The target is a UPF0175 family protein from a Chloroflexota bacterium.

Target sequence: MTTDEVVLEVRLPRELALAMQTAGLEETALPDEMRKALAISLFRRGLFSIGKAAELAGVPLAEFMELLVENRVPVAEYSPEEVERDAATIERAER

Starting minibinder sequence: MIEEAKKLIKKYEEKAEKENDPDLKKVIKIATDNLKDLKEALENGADKEELLKLAKNAAGLFKVLFEEAGEGGDAWEFGLDVIRYLFQ

Here is the predicted structure of the unmutated complex.
């Protein structure tokens, strides 16, 4: 029998944890903030879809999109090649 | 180009109003607001770099809507067309 969750332990130097609290990040909010930061990173790197990243962050899709904007992470990258690739995707979906 | 943007904005404003899922409703609104920004920038003659930034953002947001709900393909394509025009 397996659980549907993994528990991870994260150790922080005491002085850095205190600095984070002084900056306004309370220890009780830290797990949520860490999940959001990881989700943004995985999305930016192309490792997670936006839906999977929002799930990891624990927020609705629209809120995750706001997080991306706040963190200056573009929702999509568009080189000329990516434009043509996505245009072809739209054309195939419409057939 | 500006006339197509106006049509799409109206379409997706109406879709957002009729959408019952609060999360999806908000996604449509965010995407539509960004399309409005692009339309206004086109109307005001913004420079190429600003237009490109807005067009990429609008296209990306409608791509998200398409991937999550199967809607928005026409607005996604419009955004791609603007990007393509600006790459010339």
């Amino acid at each position: 029998m397996t659980t549907d969750e993994v528990v991870l332990e994260v150790r922080l130097p005491r002085e850095l944890a205190l600095a984070m609290q002084t900056a306004g990040l309370e220890e009780t909010a830290l797990p949520d903030e860490m999940r959001k930061a990881l989700a943004i990173s995985l999305f930016r790197r192309g490792l997670f879809s936006i839906g999977k990243a929002a799930e990891l962050a624990g927020v609705p899709l629209a809120e995750f999109m706001e997080l991306l904007v706040e963190n200056r992470v573009p929702v999509a990258e568009y080189s000329p090649e990516e434009v043509e690739r996505d245009a072809a995707t739209i054309e195939r979906a419409e057939r | 180009m500006i006339e197509e943007a106006k049509k799409l904005i109206k379409k997706y404003e109406e879709k957002a109003e009729k959408e019952n899922d609060p999360d999806l409703k908000k996604v449509i609104k965010i995407a539509t607001d960004n399309l409005k920004d692009l339309k206004e920038a086109l109307e005001n003659g913004a420079d190429k770099e600003e237009l490109l930034k807005l067009a990429k953002n609008a296209a990306g947001l409608f791509k998200v809507l398409f991937e999550e709900a199967g809607e928005g393909g026409d607005a996604w394509e419009f955004g791609l067309d603007v990007i393509r025009y600006l790459f010339q």

None of these binders has been made or tested, so every structure and binding effect is a prediction.

Would E77L, in the binder's helix 4, strengthen its grip on the target? No, predicted binding stays roughly where it was. Leucine keeps the contact with target I90 and removes a negative charge near target E94, but that repulsion seems to cost little. The starting design remains the running best.

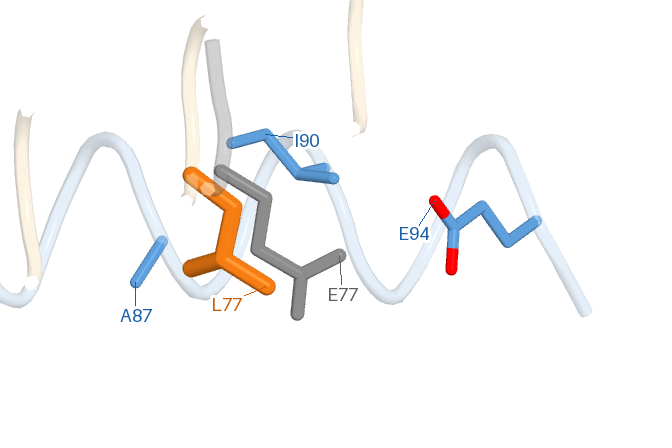
E77L beside target A87, I90 and E94, with the old side chain in gray, the new one in orange and target residues in blue. Dashes in these pictures mark polar contacts in a single prediction; the discussion ignores those that don't recur across predictions.

Does K63L+E68A+I83R leave binding better or worse than the running best? Far worse, by prediction, and the binder can no longer be placed reliably. Beforehand, K63 forms a salt bridge with target D86, E68 rests against target L61, and I83 meets target Y78 and V83. Losing the charge pair or putting arginine into a nonpolar contact could each hurt, but the effects cannot be separated.

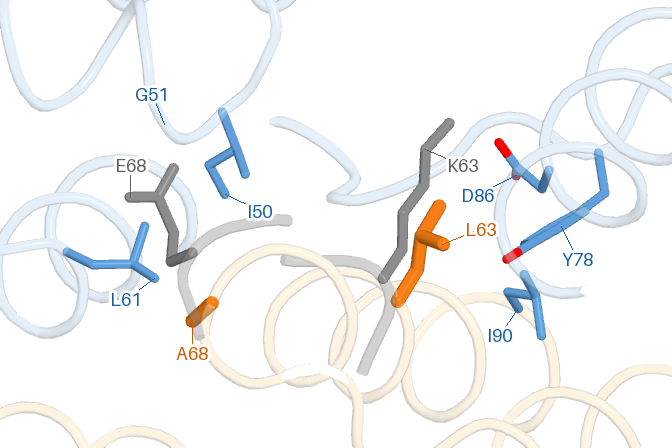
K63L and E68A with target I50, L61, Y78 and D86.

Does F87L, near the end of helix 4, strengthen binding? No, modelled binding stays about the same, and F87 is kept. The ring lies against target S79 and P80, while leucine reaches only P80, which suggests that the S79 contact matters little.

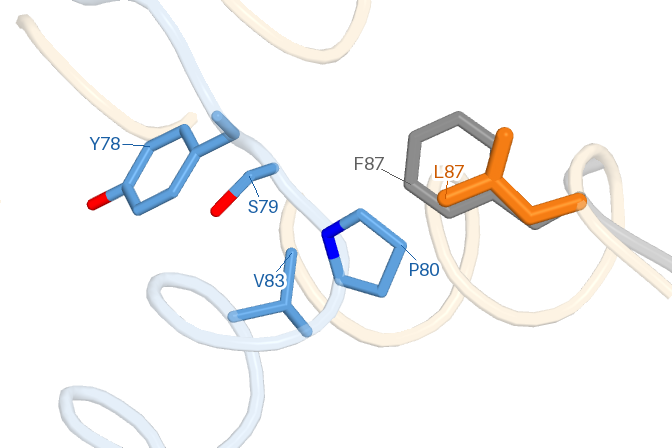
F87L with target Y78, S79, P80 and V83.

How would you characterise the effect of V27M, in helix 2? It is favourable: predicted binding improves, and this variant becomes the running best. Valine touches target L61, A62 and M65, whereas methionine here touches the last two. Binder K26 and N57 gain contacts with target E66 and V75 respectively, while binder D23 and I30 each lose one with A62. The longer, flexible side chain may let the helices settle more comfortably.

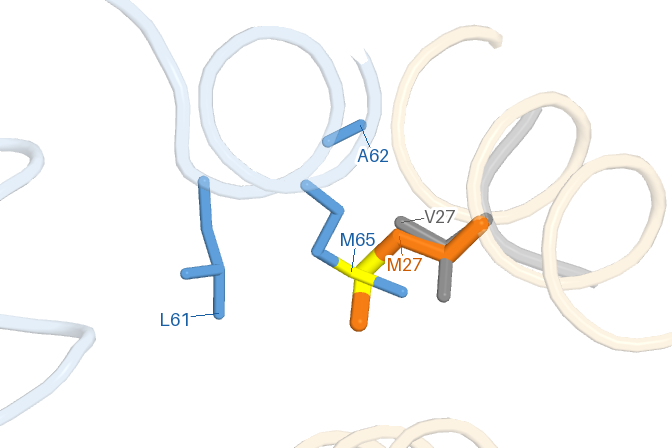
V27M with target L61, A62 and M65.

Would K56M+F87Y tighten the grip? No, computed binding hardly moves, and neither substitution is kept. M56 touches target E77 as well as Y78, and the new tyrosine hydrogen-bonds to the backbone of target Y78. Added contacts need not bring a gain, perhaps because polar groups must give up water to make them.

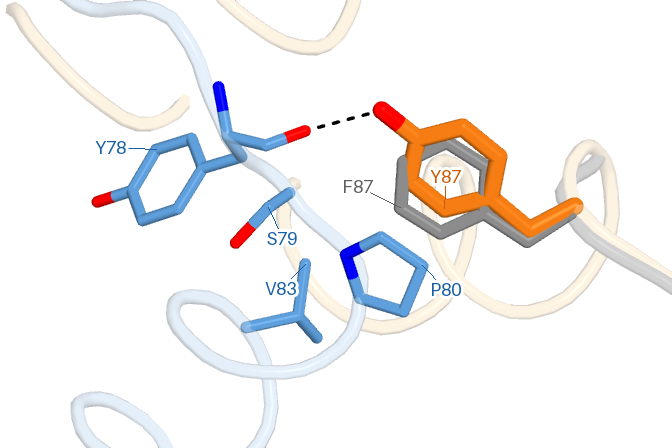
F87Y with target Y78, S79, P80 and V83.

Is binding better or worse with K63Y, in helix 3? It is predicted to be far worse. Lysine lies against target D86 and pairs with its negative charge, while tyrosine finds no lasting partner. As the only substitution here, it points to that salt bridge as an important anchor.

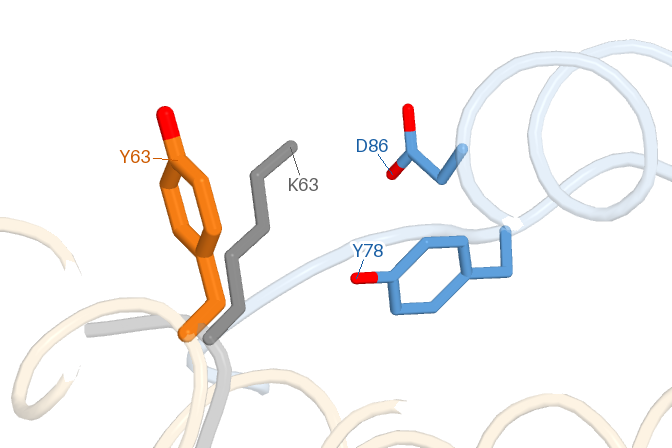
K63Y with target Y78 and D86.

Does I30M+E68I strengthen binding? No, modelled binding gets much weaker. Binder position 30 keeps target M65 but loses E66, and I68 touches target L61 as the glutamate does. Binder N57 also loses its hold on target V75, including a backbone hydrogen bond. The pair may shift how the binder sits, though neither substitution can be blamed alone.

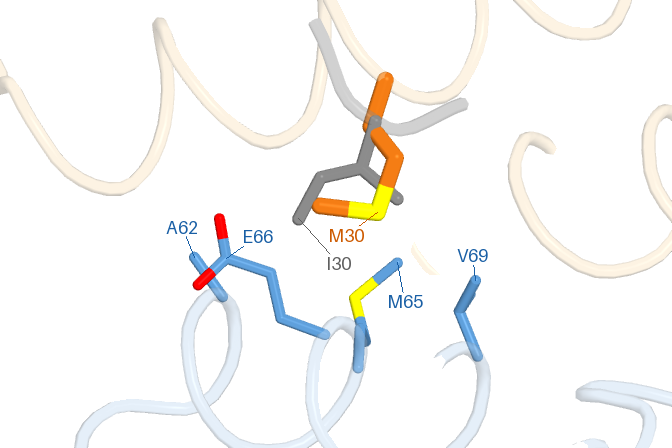
I30M with target A62, M65, E66 and V69.

What is the effect of K26Y+E68R? It is unfavourable: predicted binding suffers. Tyrosine replaces the lysine's salt bridge to target E66 with a hydrogen bond, while R68 still meets target L61. The lost charge pair is a plausible cause, although the charge reversal at binder position 68 may contribute.

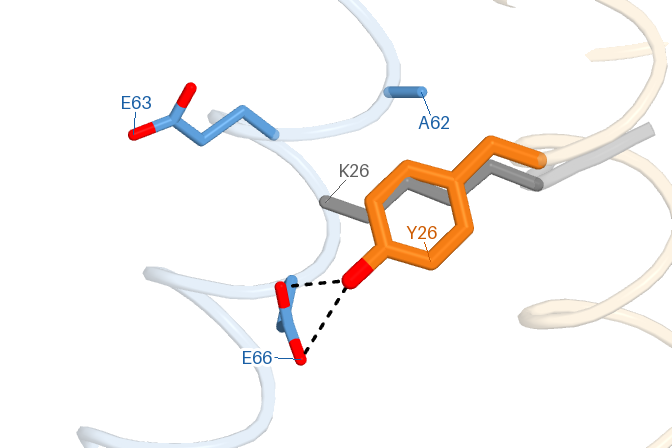
K26Y with target A62, E63 and E66.

Would L80M, in helix 4, give a firmer hold? No, it is expected to weaken the grip. Methionine keeps the leucine's contacts with target Y78, V83, D86 and A87 and adds I90, but binder N57 loses its packing against target V75. The more compact, branched leucine probably fits this site better.

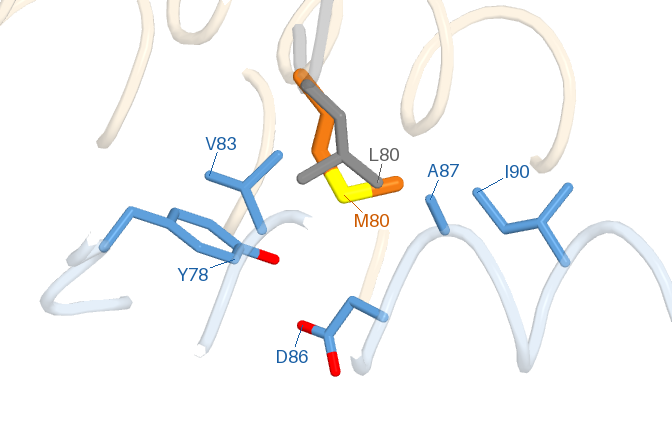
L80M with target Y78, V83, D86, A87 and I90.

Does D23E+K26R+K56E bind better or worse than the running best? Better, by prediction, and all three substitutions join V27M in the new running best. Where D23 only grazes the target, the longer E23 hydrogen-bonds to the backbone of target L61 and A62. R26 preserves the salt bridge to target E66 and also reaches E63, consistent with a positive side chain suiting this acidic patch. E56 lies against target E77 and hydrogen-bonds to the backbone of Y78. Any of these could account for the gain.

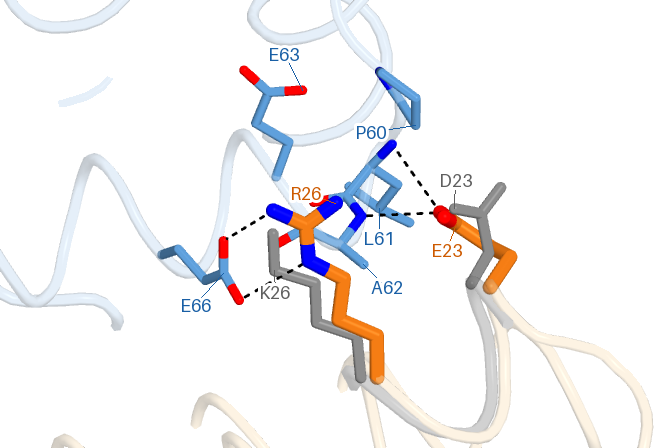
K26R and D23E with target P60, L61, A62, E63 and E66.

Does N44A+L61F+V64I strengthen binding? No, computed binding stays about the same, so the variant is set aside. Binder F61 adds target V69 to the leucine's contacts with M65 and V75. Meanwhile I64 keeps target I50 but loses L61 and M65, and binder position 44 makes no regular contact either way. A gain and a loss may be cancelling.

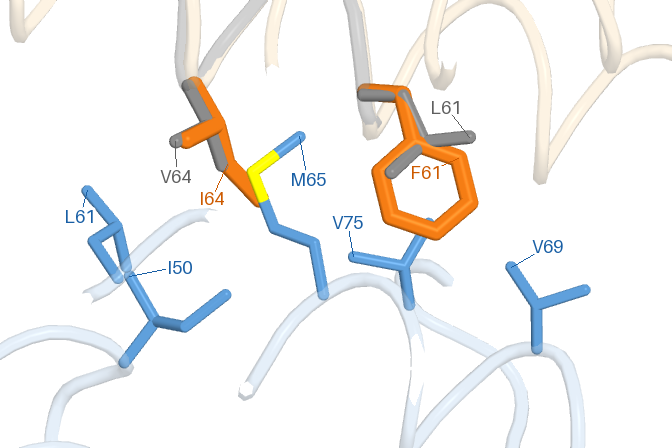
Binder L61F and V64I with target I50, L61, M65, V69 and V75.

How would you characterise I30V+L61F? It is favourable: modelled binding improves, and both substitutions enter the running best. F61 again spans target M65, V69 and V75, a nonpolar patch suited to an aromatic ring. V30 touches target M65 and E66, where isoleucine touches A62 and E66. The smaller valine may make room for the ring, but neither substitution is tried alone.

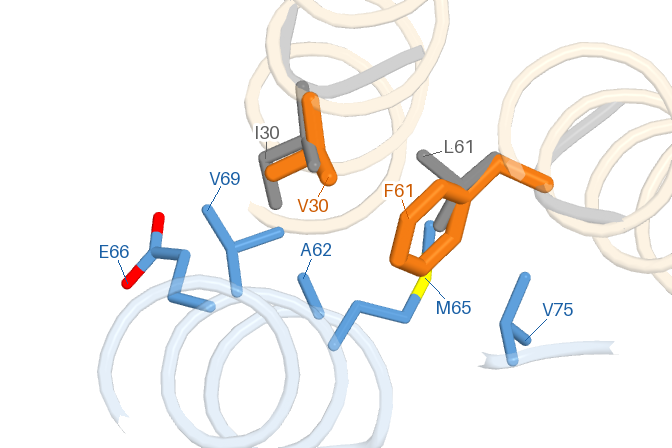
Binder I30V and L61F with target A62, M65, E66, V69 and V75.

Would L38F, in helix 2, strengthen the grip? No, predicted binding stays roughly level, and L38 remains. Neither side chain keeps in touch with the target, so the added bulk apparently has little to offer the interface.

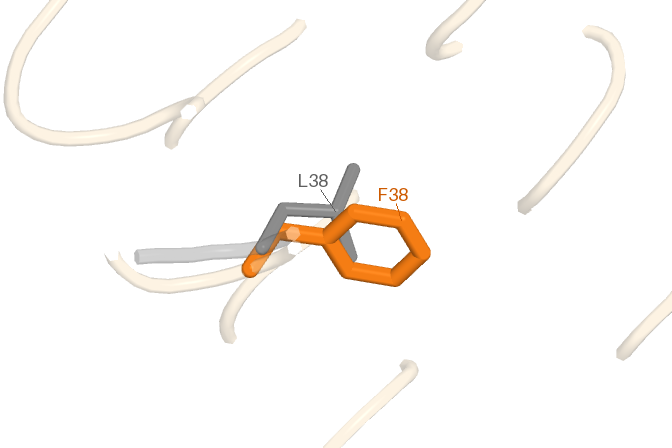
L38F, with no target residue near enough to be drawn.

Is binding better or worse after D37E+V64I+D81N? Neither; it looks about equal in the prediction, and the running best stands. Binder positions 37 and 81 have no consistent target partner before or after. I64 again holds target I50 and lets go of target L61.

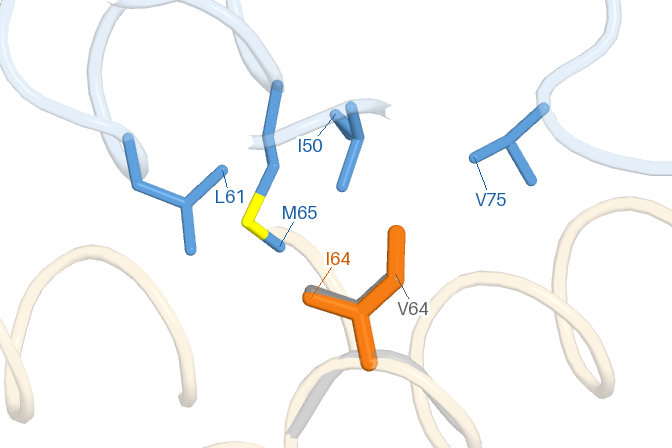
V64I with target I50, L61, M65 and V75.

Does L80D strengthen binding? No, it is predicted to get far weaker, and no dependable bound arrangement emerges. Leucine nestles among target Y78, V83, D86 and A87. Aspartate would remove that nonpolar packing and put a negative charge beside D86, which likely explains the loss.

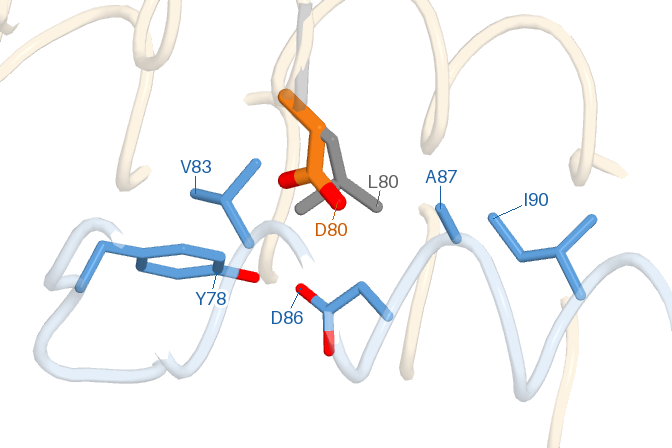
L80D with target Y78, V83, D86, A87 and I90.

What effect does E77M have? A neutral one: computed binding is essentially unaltered, and the binder keeps E77. Methionine removes the like charge near target E94 and settles against target A87 and I90. These contacts look helpful, but as with leucine, the position seems tolerant of a change.

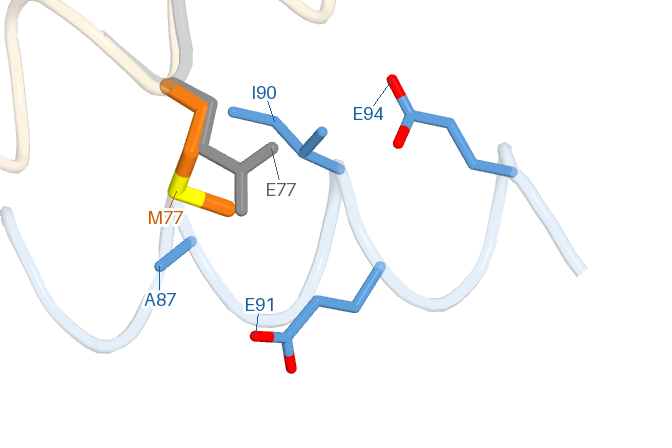
E77M with target A87, I90, E91 and E94.

Would A46E+V64I+E77M improve the hold? No, modelled binding stays near that of the running best, and none is adopted. Binder position 46 sits in a loop without a stable target contact. I64 again loses target L61, and M77 again meets target A87 and I90, with no sign that they help in combination.

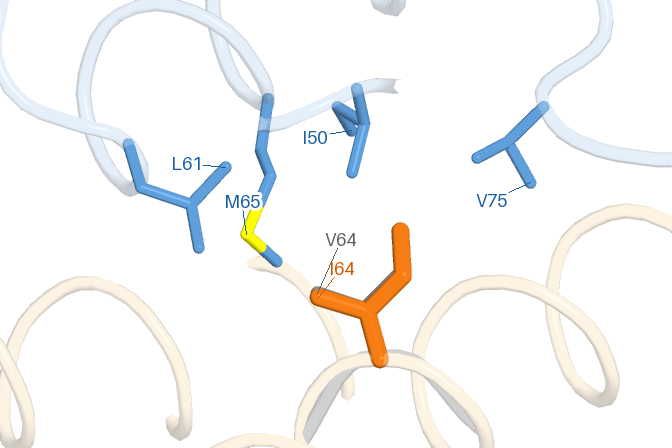
V64I beside target I50, L61, M65 and V75.

The best design overall carries D23E+K26R+V27M+I30V+K56E+L61F. It is predicted to bind far better than the starting design, and its interface is modelled with confidence.

Final sequence: MIEEAKKLIKKYEEKAEKENDPELKRMIKVATDNLKDLKEALENGADKEELLKLAENAAGFFKVLFEEAGEGGDAWEFGLDVIRYLFQ

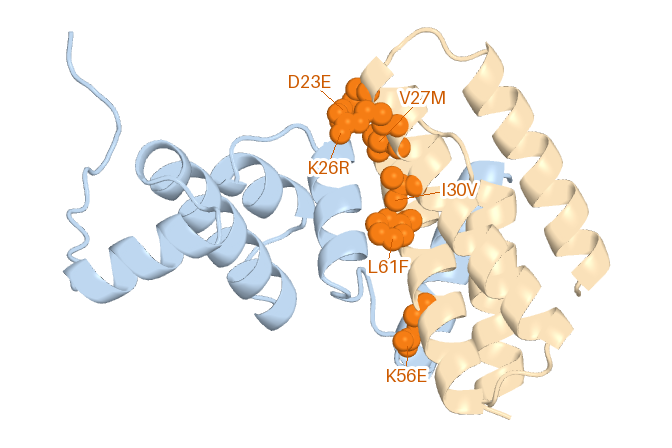
The whole final complex, with the target in pale blue, the binder in pale orange and side chains that differ from the start as orange spheres.

For this target, the predictions favour well-fitted nonpolar side chains flanked by matching charges. Binder M27, V30 and F61 together cover the surface around target A62, M65, V69 and V75, while leucine at binder position 80 fits against target Y78, V83 and A87. Positive side chains are favoured opposite the target's acids, with lysine at 63 for D86 and arginine or lysine at 26 for E66. Glutamates at binder positions 23 and 56 reach the target's backbone, though their benefit is seen only together with R26.

The predictions argue against tyrosine at binder position 63 and against aspartate or even methionine at 80. Every variant that replaces binder E68 also fares worse, but always alongside other substitutions. Little predicted binding is gained from the replacements tried at binder positions 64, 77 and 87, or from changing residues that do not touch the target.